Biochemist: The target is RNA polymerase-associated protein CTR9-like protein from Eumetazoa, possibly just one domain: MGHCFVKLNKLDKARLAFERALELEPRCTGAMIGLAILELNAKKPDSIKLGVQLLSNAYTIDSSNPMVLNHLANHFFFKKDYSKVQHLALHAFHGTEVEAMQAESCYQLARAFHVQVD

The starting antibody Fv is: VH: QVQLQQSGPRLVRPSQTLSLTCAISGDSISSYLALWSWIRQSPSRGLEWLGRTFVYLIETNDYAVSVKSRITVNPDTSRNQFTLQLNSVTPEDTALYYCARHLGGDTSDGEFAFAYWGQGTLVTVSS VL: QSALTQPASVSGSPGQSITISCTGTSSEVRRLSYVNWYQQHPDKAPKVLLYEDNKRASGVSSRFSGSKSGNTASLTISGLQAEDQADYHCSSLGFLLRTVFGGGTKLTVL

Predicted structure:
Amino acid sequence: MGHCFVKLNKLDKARLAFERALELEPRCTGAMIGLAILELNAKKPDSIKLGVQLLSNAYTIDSSNPMVLNHLANHFFFKKDYSKVQHLALHAFHGTEVEAMQAESCYQLARAFHVQVD
Amino acid sequence: QVQLQQSGPRLVRPSQTLSLTCAISGDSISSYLALWSWIRQSPSRGLEWLGRTFVYLIETNDYAVSVKSRITVNPDTSRNQFTLQLNSVTPEDTALYYCARHLGGDTSDGEFAFAYWGQGTLVTVSS
Amino acid sequence: QSALTQPASVSGSPGQSITISCTGTSSEVRRLSYVNWYQQHPDKAPKVLLYEDNKRASGVSSRFSGSKSGNTASLTISGLQAEDQADYHCSSLGFLLRTVFGGGTKLTVL
């Protein structure tokens, strides 16, 4: 009970901070991505729709951002649109030299190919 | 030279759906990072942004809070056009409606400015 | 009521400089961000003059300039000409990349 309450309180504080960042700078892609992750993790249809909208907004501002690309790839994986997963993940891989981001891109590719074999 | 040609009925009865079409020439609705909007203008409220569609790779829409419960913007890539549907209209929806393409594309500069406008369609909502 | 406040009208004589203000007035727009300015002649669609506070659109005269200080943006027209008589609209980029407009300003050249 206490741990669930503290976690929910921290999520509310994080949401407010991201919203505040967007009030100060409407094109803050970090805050858009942060809010998108919060909405996607709520796993409600309306929250998923808003999360994808936030990722799309971030993409129009910074189309090579590997966090945006990999999160969009993850969304399309669950939509079973594996050609978009491949496109987005390859773009993310080639658009960064950060090994952790490249690894995430490879994961997105690997699971998309694996599911298509089965 | 992007051109936007609007069409649709100019008289709509209260409670019905307002439906307008914006046909695009000289560009593609799915062009890289292209954003496409509907904007209306009335004497009482001035210019009012209603919503936009983004089609390149990720087909998403965003709507103004004031109309989001009643509005749909539909891209149609096969006809290179996008439509506005506004449900349950009242006389307060009487306005001059414009479609617009945002500035931008290959540059991220100015992408939320409206650079190319349709000719406008005056829609009257009355019995 | 508009989220951005503009004077309803301003006037000036040929050759003068005039300034049109645009001020955020609601919780939706507590700070002006990426202000755009549009000129609209009668029976025509708006035409973008300035974007991102002070950048001139292609083909726009250097007589048009923009500035922003605090929660107020300003459009300045120097060397006023008869063809500058039009409506002028400001816009700001708000929460979730949603655009809000000002109420518009009618400029009369006397």
């Amino acid at each position: 009970m206490g741990h669930c309450f503290v976690k929910l309180n921290k999520l509310d504080k994080a949401r407010l901070a991201f919203e505040r960042a967007l009030e100060l700078e409407p094109r803050c892609t970090g805050a858009m991505i942060g809010l998108a992750i919060l909405e996607l993790n709520a796993k409600k249809p309306d929250s998923i729709k808003l999360g994808v909208q936030l990722l799309s907004n971030a993409y129009t501002i910074d189309s090579s951002n590997p966090m945006v690309l990999n999160h969009l790839a993850n969304h399309f994986f669950f939509k079973k649109d594996y050609s978009k997963v491949q496109h987005l993940a390859l773009h993310a891989f080639h658009g960064t030299e950060v090994e952790a981001m490249q690894a995430e891109s490879c994961y997105q590719l690997a699971r998309a190919f694996h599911v298509q074999v089965d | 030279q992007v051109q936007l040609q609007q069409s649709g009925p100019r008289l709509v009865r209260p409670s019905q759906t307002l439906s307008l079409t914006c046909a695009i020439s000289g560009d593609s609705i799915s062009s890289y990072l292209a954003l496409w909007s509907w904007i209306r203008q009335s004497p009482s409220r001035g210019l009012e942004w209603l919503g936009r569609t983004f089609v390149y790779l990720i087909e998403t829409n965003d709507y103004a809070v004031s109309v989001k419960s009643r509005i749909t913007v539909n891209p149609d890539t096969s006809r290179n056009q996008f439509t506005l549907q506004l449900n349950s209209v009242t006389p307060e929806d009487t306005a001059l409606y414009y479609c617009a393409r945002h500035l931008g594309g290959d540059t991220s500069d100015g992408e939320f400015a409206f650079a190319y406008w349709g000719q406008g369609t005056l829609v009257t909502v009355s019995s | 009521q508009s989220a951005l406040t503009q004077p309803a009208s301003v006037s000036g004589s040929p050759g003068q400089s005039i300034t049109i203000s645009c001020t955020g007035t609601s919780s939706e727009v507590r700070r002006l961000s990426y202000v755009n300015w549009y000129q609209q002649h009668p029976d025509k669609a708006p035409k973008v003059l300035l974007y991102e506070d002070n950048k001139r659109a292609s083909g726009v005269s250097s007589r048009f300039s923009g500035s922003k200080s605090g929660n107020t943006a300003s459009l300045t027209i120097s060397g006023l000409q008869a063809e500058d008589q039009a409506d002028y609209h400001c816009s700001s980029l708000g929460f979730l990349l949603r655009t809000v407009f000002g109420g518009g300003t009618k400029l009369t050249v006397l």

Where do they meet?

Structural biologist: The structures and binding outcomes here are all computer predictions, not measurements. With each chain numbered sequentially, the heavy chain covers a mostly helical surface around target S56, Y59 and T60. The light chain sits over the target's E25, P26 and R27 loop and nearby helices.

Biochemist: How does light-chain L97H fare?

Structural biologist: It comes out far behind the start in the prediction. This CDR-L3 leucine nestles among target P26, M32, N57 and I61, whereas histidine leaves the antibody without a reliable placement. A polar ring probably suits that largely nonpolar patch poorly.

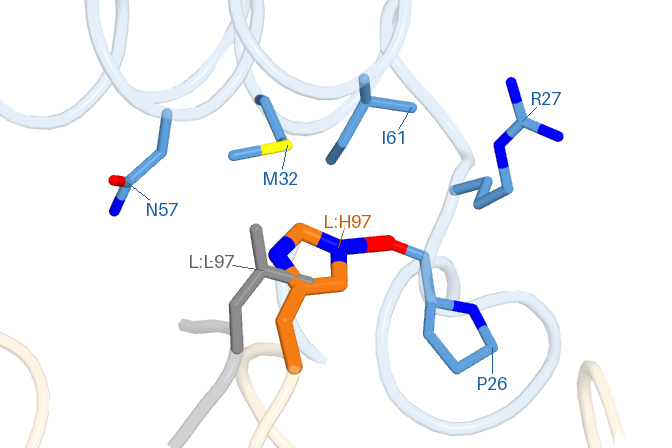
Light-chain L97H with target P26, R27, M32, N57 and I61, showing the old side chain gray, the new orange and target residues blue. Here and below, any dashes link polar atoms that lie close in one sampled model; only those that persist from model to model count as bonds in the text.

Biochemist: And heavy-chain L57I?

Structural biologist: That comes out ahead and becomes the baseline, the design to beat. In CDR-H2, isoleucine keeps leucine's contacts with target Y59 and L88 and its backbone hydrogen bond to K84. It loses target H87, and heavy-chain I58 loses target L72, so contacts don't explain the gain.

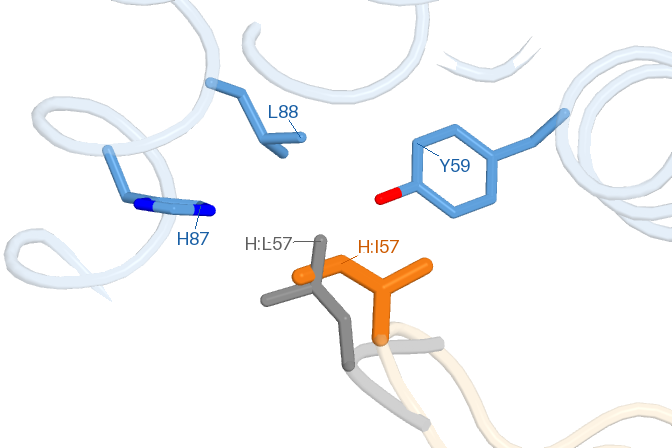
Heavy-chain L57I with target Y59, H87 and L88.

Biochemist: What about heavy-chain L33I/N61D?

Structural biologist: The prediction puts it far behind. Heavy-chain L33 lies against target Y59, and heavy-chain N61 has a backbone hydrogen bond with target Q53. With both replaced, no dependable complex emerges, and either could be responsible.

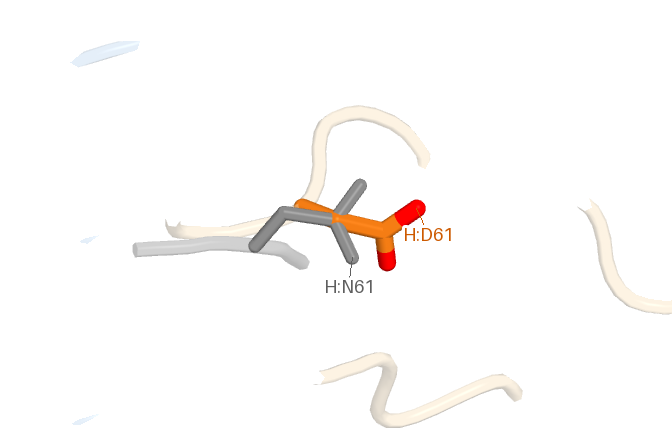
Heavy-chain N61D, with no target residue near enough to draw.

Biochemist: Heavy-chain L33T/I57W?

Structural biologist: Also far behind. Both original residues touch target Y59, and the new design has no trustworthy arrangement. Both paired designs that replace heavy-chain L33 fall back, hinting that it matters, but neither isolates it.

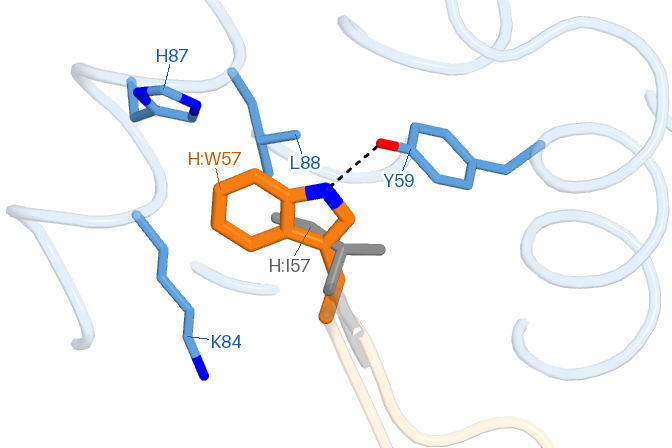
Heavy-chain I57W with target Y59, K84, H87 and L88.

Biochemist: What does light-chain L93G do?

Structural biologist: It drops far behind the baseline. Leucine rests on target P26 and R27; with glycine, the antibody's position is uncertain. Removing the side chain plausibly costs packing and loosens CDR-L3.

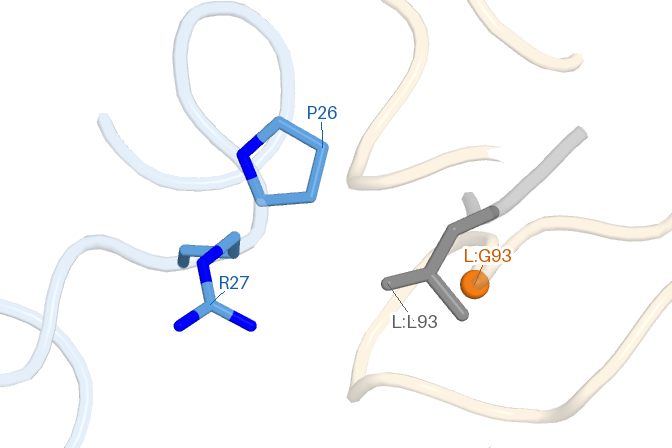
Light-chain L93G with target P26 and R27.

Biochemist: And heavy-chain I57Y?

Structural biologist: It comes out about level, so isoleucine stays. Tyrosine trades the old contacts for a backbone hydrogen bond to target Y59 and packing against H91. Heavy-chain S108 and F112 reach target R27, while light-chain L97 loses target P26. These shifts may cancel out.

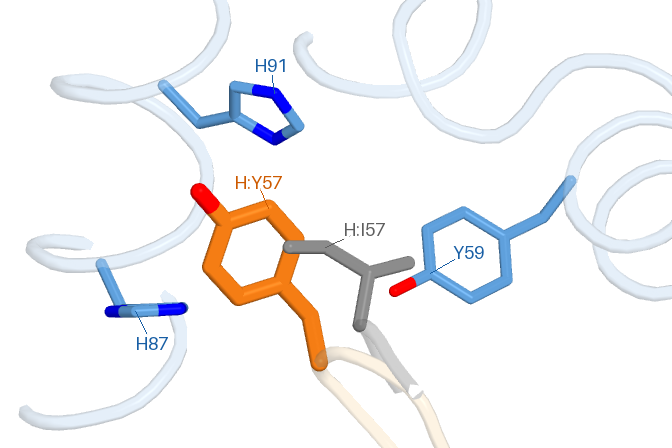
Heavy-chain I57Y with target Y59, H87 and H91, the old binder overlaid on the new pose.

Biochemist: How about heavy-chain I57M/N61H?

Structural biologist: Roughly level again, and not kept. Methionine makes the same contacts as tyrosine, while histidine preserves the backbone bond to target Q53, an interaction that needn't depend on asparagine's side chain.

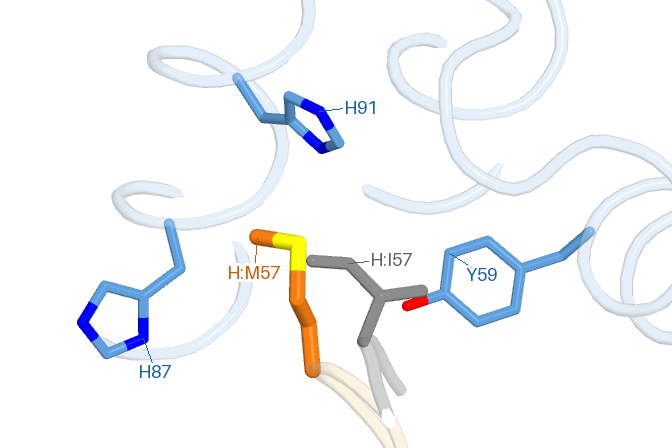
Heavy-chain I57M with target Y59, H87 and H91, the old binder overlaid on the new pose.

Biochemist: Light-chain F95H?

Structural biologist: This design comes out behind. Phenylalanine leans on target L22, but histidine finds no lasting partner, suggesting that a more hydrophobic ring fits better. Light-chain R30 also loses its salt bridge to target E23, and light-chain L93 its contact with target P26.

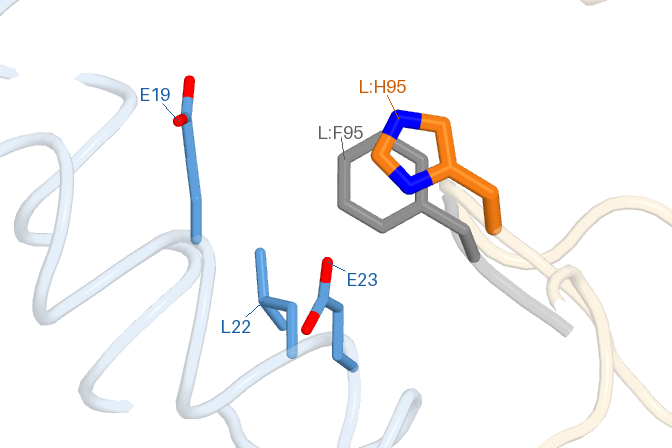
Light-chain F95H with target E19, L22 and E23.

Biochemist: What happens with light-chain Y34P?

Structural biologist: It comes out ahead in the prediction and becomes the baseline. Tyrosine hydrogen-bonds to target E25 and lies against E25 and R27; proline keeps only R27. However, neighbouring light-chain S33 swaps contact with target P26 for hydrogen bonds to E25 and R27. Proline may shape CDR-L1 favorably, outweighing a lost salt bridge between heavy-chain E111 and target R27.

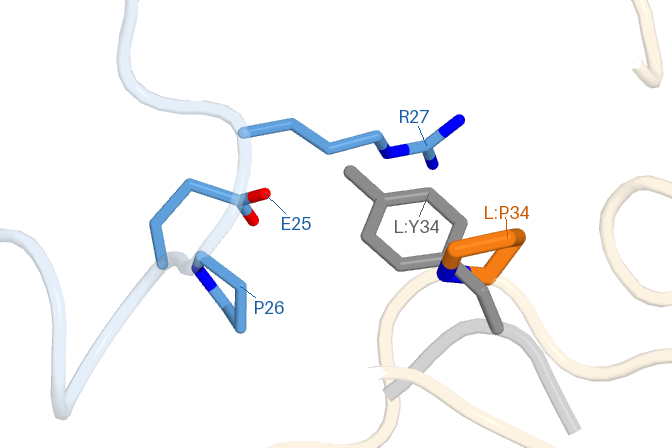
Light-chain Y34P with target E25, P26 and R27.

Biochemist: And light-chain S33Q?

Structural biologist: It falls behind. Serine's hydrogen bonds to target E25 and R27 give way to a glancing contact with E25. Glutamine is polar too, but probably too long for that geometry.

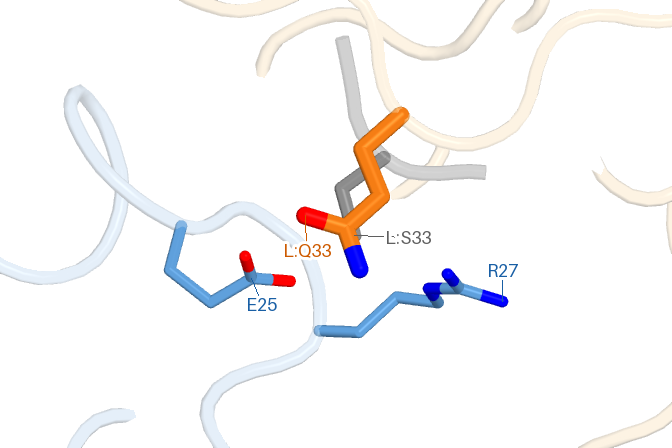
Light-chain S33Q with target E25 and R27.

Biochemist: Heavy-chain I58V?

Structural biologist: The prediction is about even, so the baseline holds. Isoleucine touches target V52 and F76, and valine touches S56 and F76. A smaller hydrophobic side chain apparently suffices.

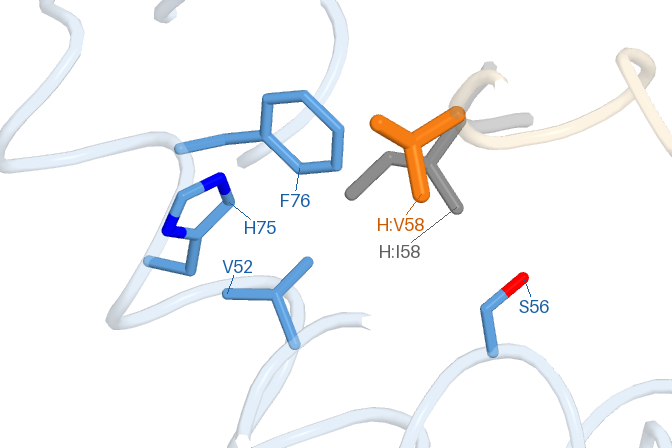
Heavy-chain I58V with target V52, S56, H75 and F76.

Biochemist: What about heavy-chain I58E/light-chain E52D?

Structural biologist: That pair comes out behind. The new glutamate only grazes target F76 and K84, and the shorter aspartate loses light-chain E52's salt bridge to target R27. Heavy-chain I57 also lets go of target K84 and L88. Charge in a nonpolar spot, reduced reach, or both could be responsible.

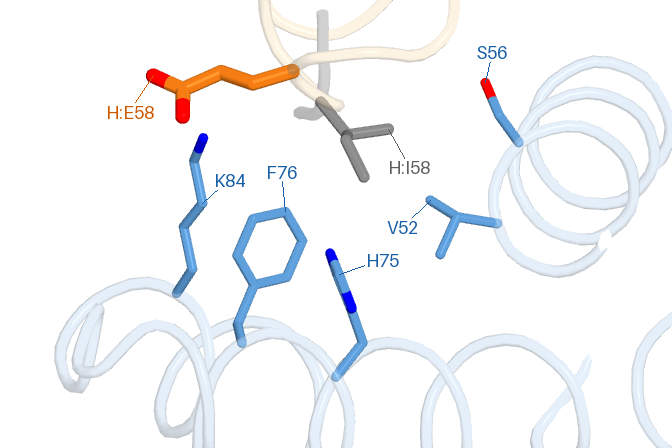
Heavy-chain I58E with target V52, S56, H75, F76 and K84.

Biochemist: How does heavy-chain R52Y compare?

Structural biologist: About level, and it isn't carried forward. Arginine just brushes target N57, whereas tyrosine hydrogen-bonds to Q53 and N57. CDR-H3 gains contacts too, but losses elsewhere, including light-chain E52's salt bridge, may offset them.

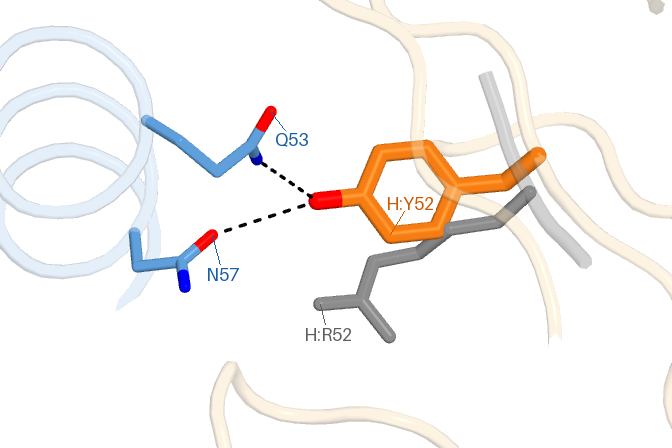
Heavy-chain R52Y with target Q53 and N57.

Biochemist: Light-chain G94L/L97Y?

Structural biologist: It lands far behind. Glycine skims target P26, while leucine fits among P26, R27, M32, N57 and I61. With both enlarged, no convincing binding arrangement appears. Crowding is plausible, though neither replacement can be singled out.

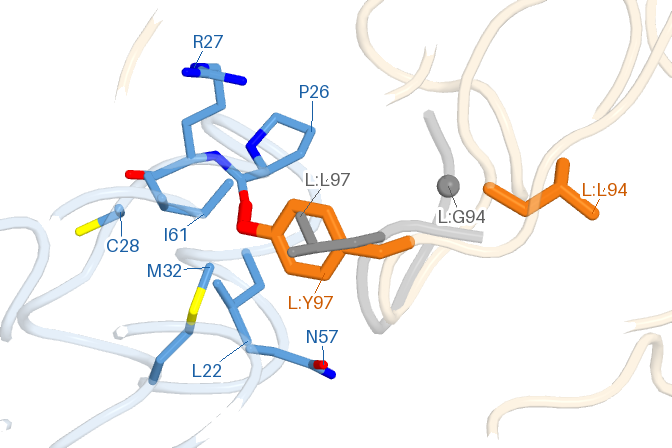
Light-chain G94L/L97Y with target L22, P26, R27, C28, M32, N57 and I61.

Biochemist: And heavy-chain E111R/light-chain F95Y?

Structural biologist: This comes out far ahead in the prediction and is the new baseline. In CDR-H3, glutamate scarcely reaches target T60 and I61, but arginine donates a hydrogen bond to T60's backbone. The light-chain tyrosine keeps target L22 and adds E19. Elsewhere, heavy-chain I58, D62 and F112 gain contacts with target S56, N57 and I61, respectively. The credit belongs to the pair.

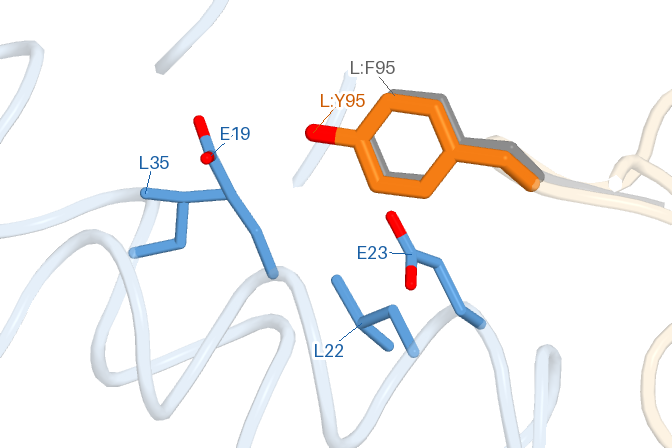
Light-chain F95Y with target E19, L22, E23 and L35.

Biochemist: What about light-chain S33F/Y95F?

Structural biologist: It comes out behind. At light-chain position 33, packing replaces the hydrogen bond to target R27, while light-chain F95 touches target E19, L22 and E23. Losing serine's bond would fit the glutamine result, but losing tyrosine's hydroxyl may also matter.

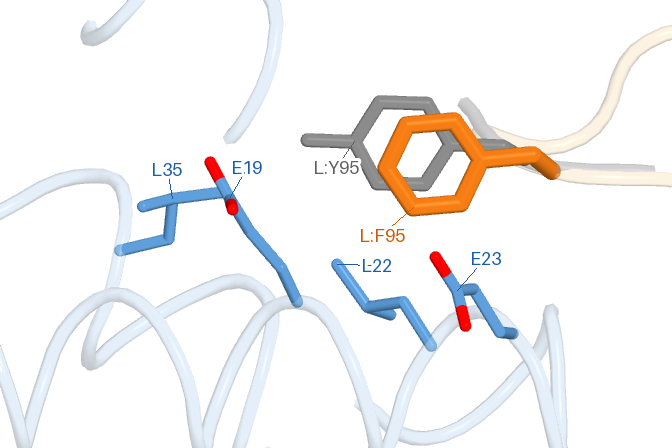
Light-chain Y95F with target E19, L22, E23 and L35.

Biochemist: And light-chain L93F?

Structural biologist: It runs about level, so leucine stays. Both side chains cover target P26 and R27, and the larger ring brings no evident advantage.

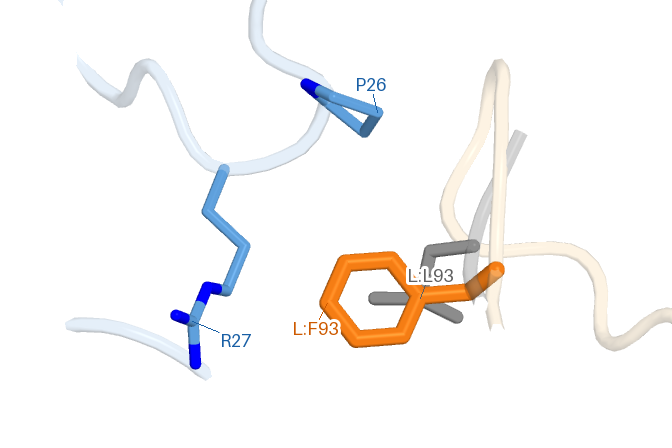
Light-chain L93F with target P26 and R27.

Biochemist: Which design ranks highest overall?

Structural biologist: The one carrying heavy-chain L57I/E111R and light-chain Y34P/F95Y, far ahead of the start in predicted binding: VH: QVQLQQSGPRLVRPSQTLSLTCAISGDSISSYLALWSWIRQSPSRGLEWLGRTFVYIIETNDYAVSVKSRITVNPDTSRNQFTLQLNSVTPEDTALYYCARHLGGDTSDGRFAFAYWGQGTLVTVSS VL: QSALTQPASVSGSPGQSITISCTGTSSEVRRLSPVNWYQQHPDKAPKVLLYEDNKRASGVSSRFSGSKSGNTASLTISGLQAEDQADYHCSSLGYLLRTVFGGGTKLTVL

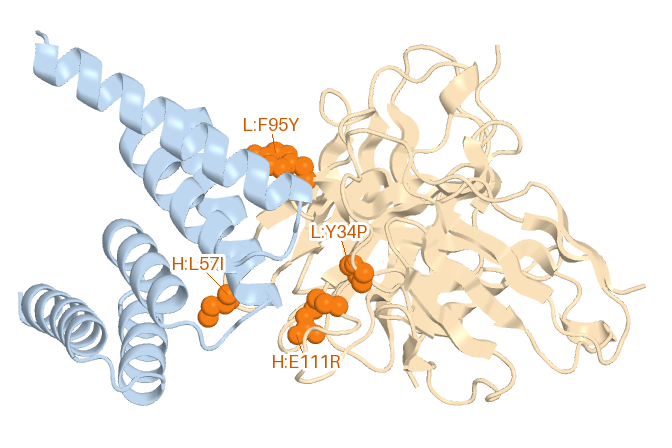
The final complex, with the target pale blue, the binder pale orange and side chains that differ from the start as orange spheres.

Biochemist: So what does this target want from a binder?

Structural biologist: Around target P26 and R27, the predictions favor hydrophobic packing from light-chain L97 and from leucine or phenylalanine at light-chain 93, alongside small, hydrogen-bonding light-chain S33 next to P34. Near target L22, they favor tyrosine or phenylalanine at light-chain 95, with the tyrosine ranking highest in combination with heavy-chain R111 at target T60.

On the helical face, they favor heavy-chain I57 against target Y59, with tyrosine comparable, and isoleucine or valine at heavy-chain 58 against target F76. Keeping heavy-chain L33 and light-chain E52 and G94 looks prudent, as does avoiding negative charge at heavy-chain 58, though that evidence comes from paired replacements. The clearest things to avoid are in the light chain: histidine at 95 or 97, glycine at 93 and glutamine at 33.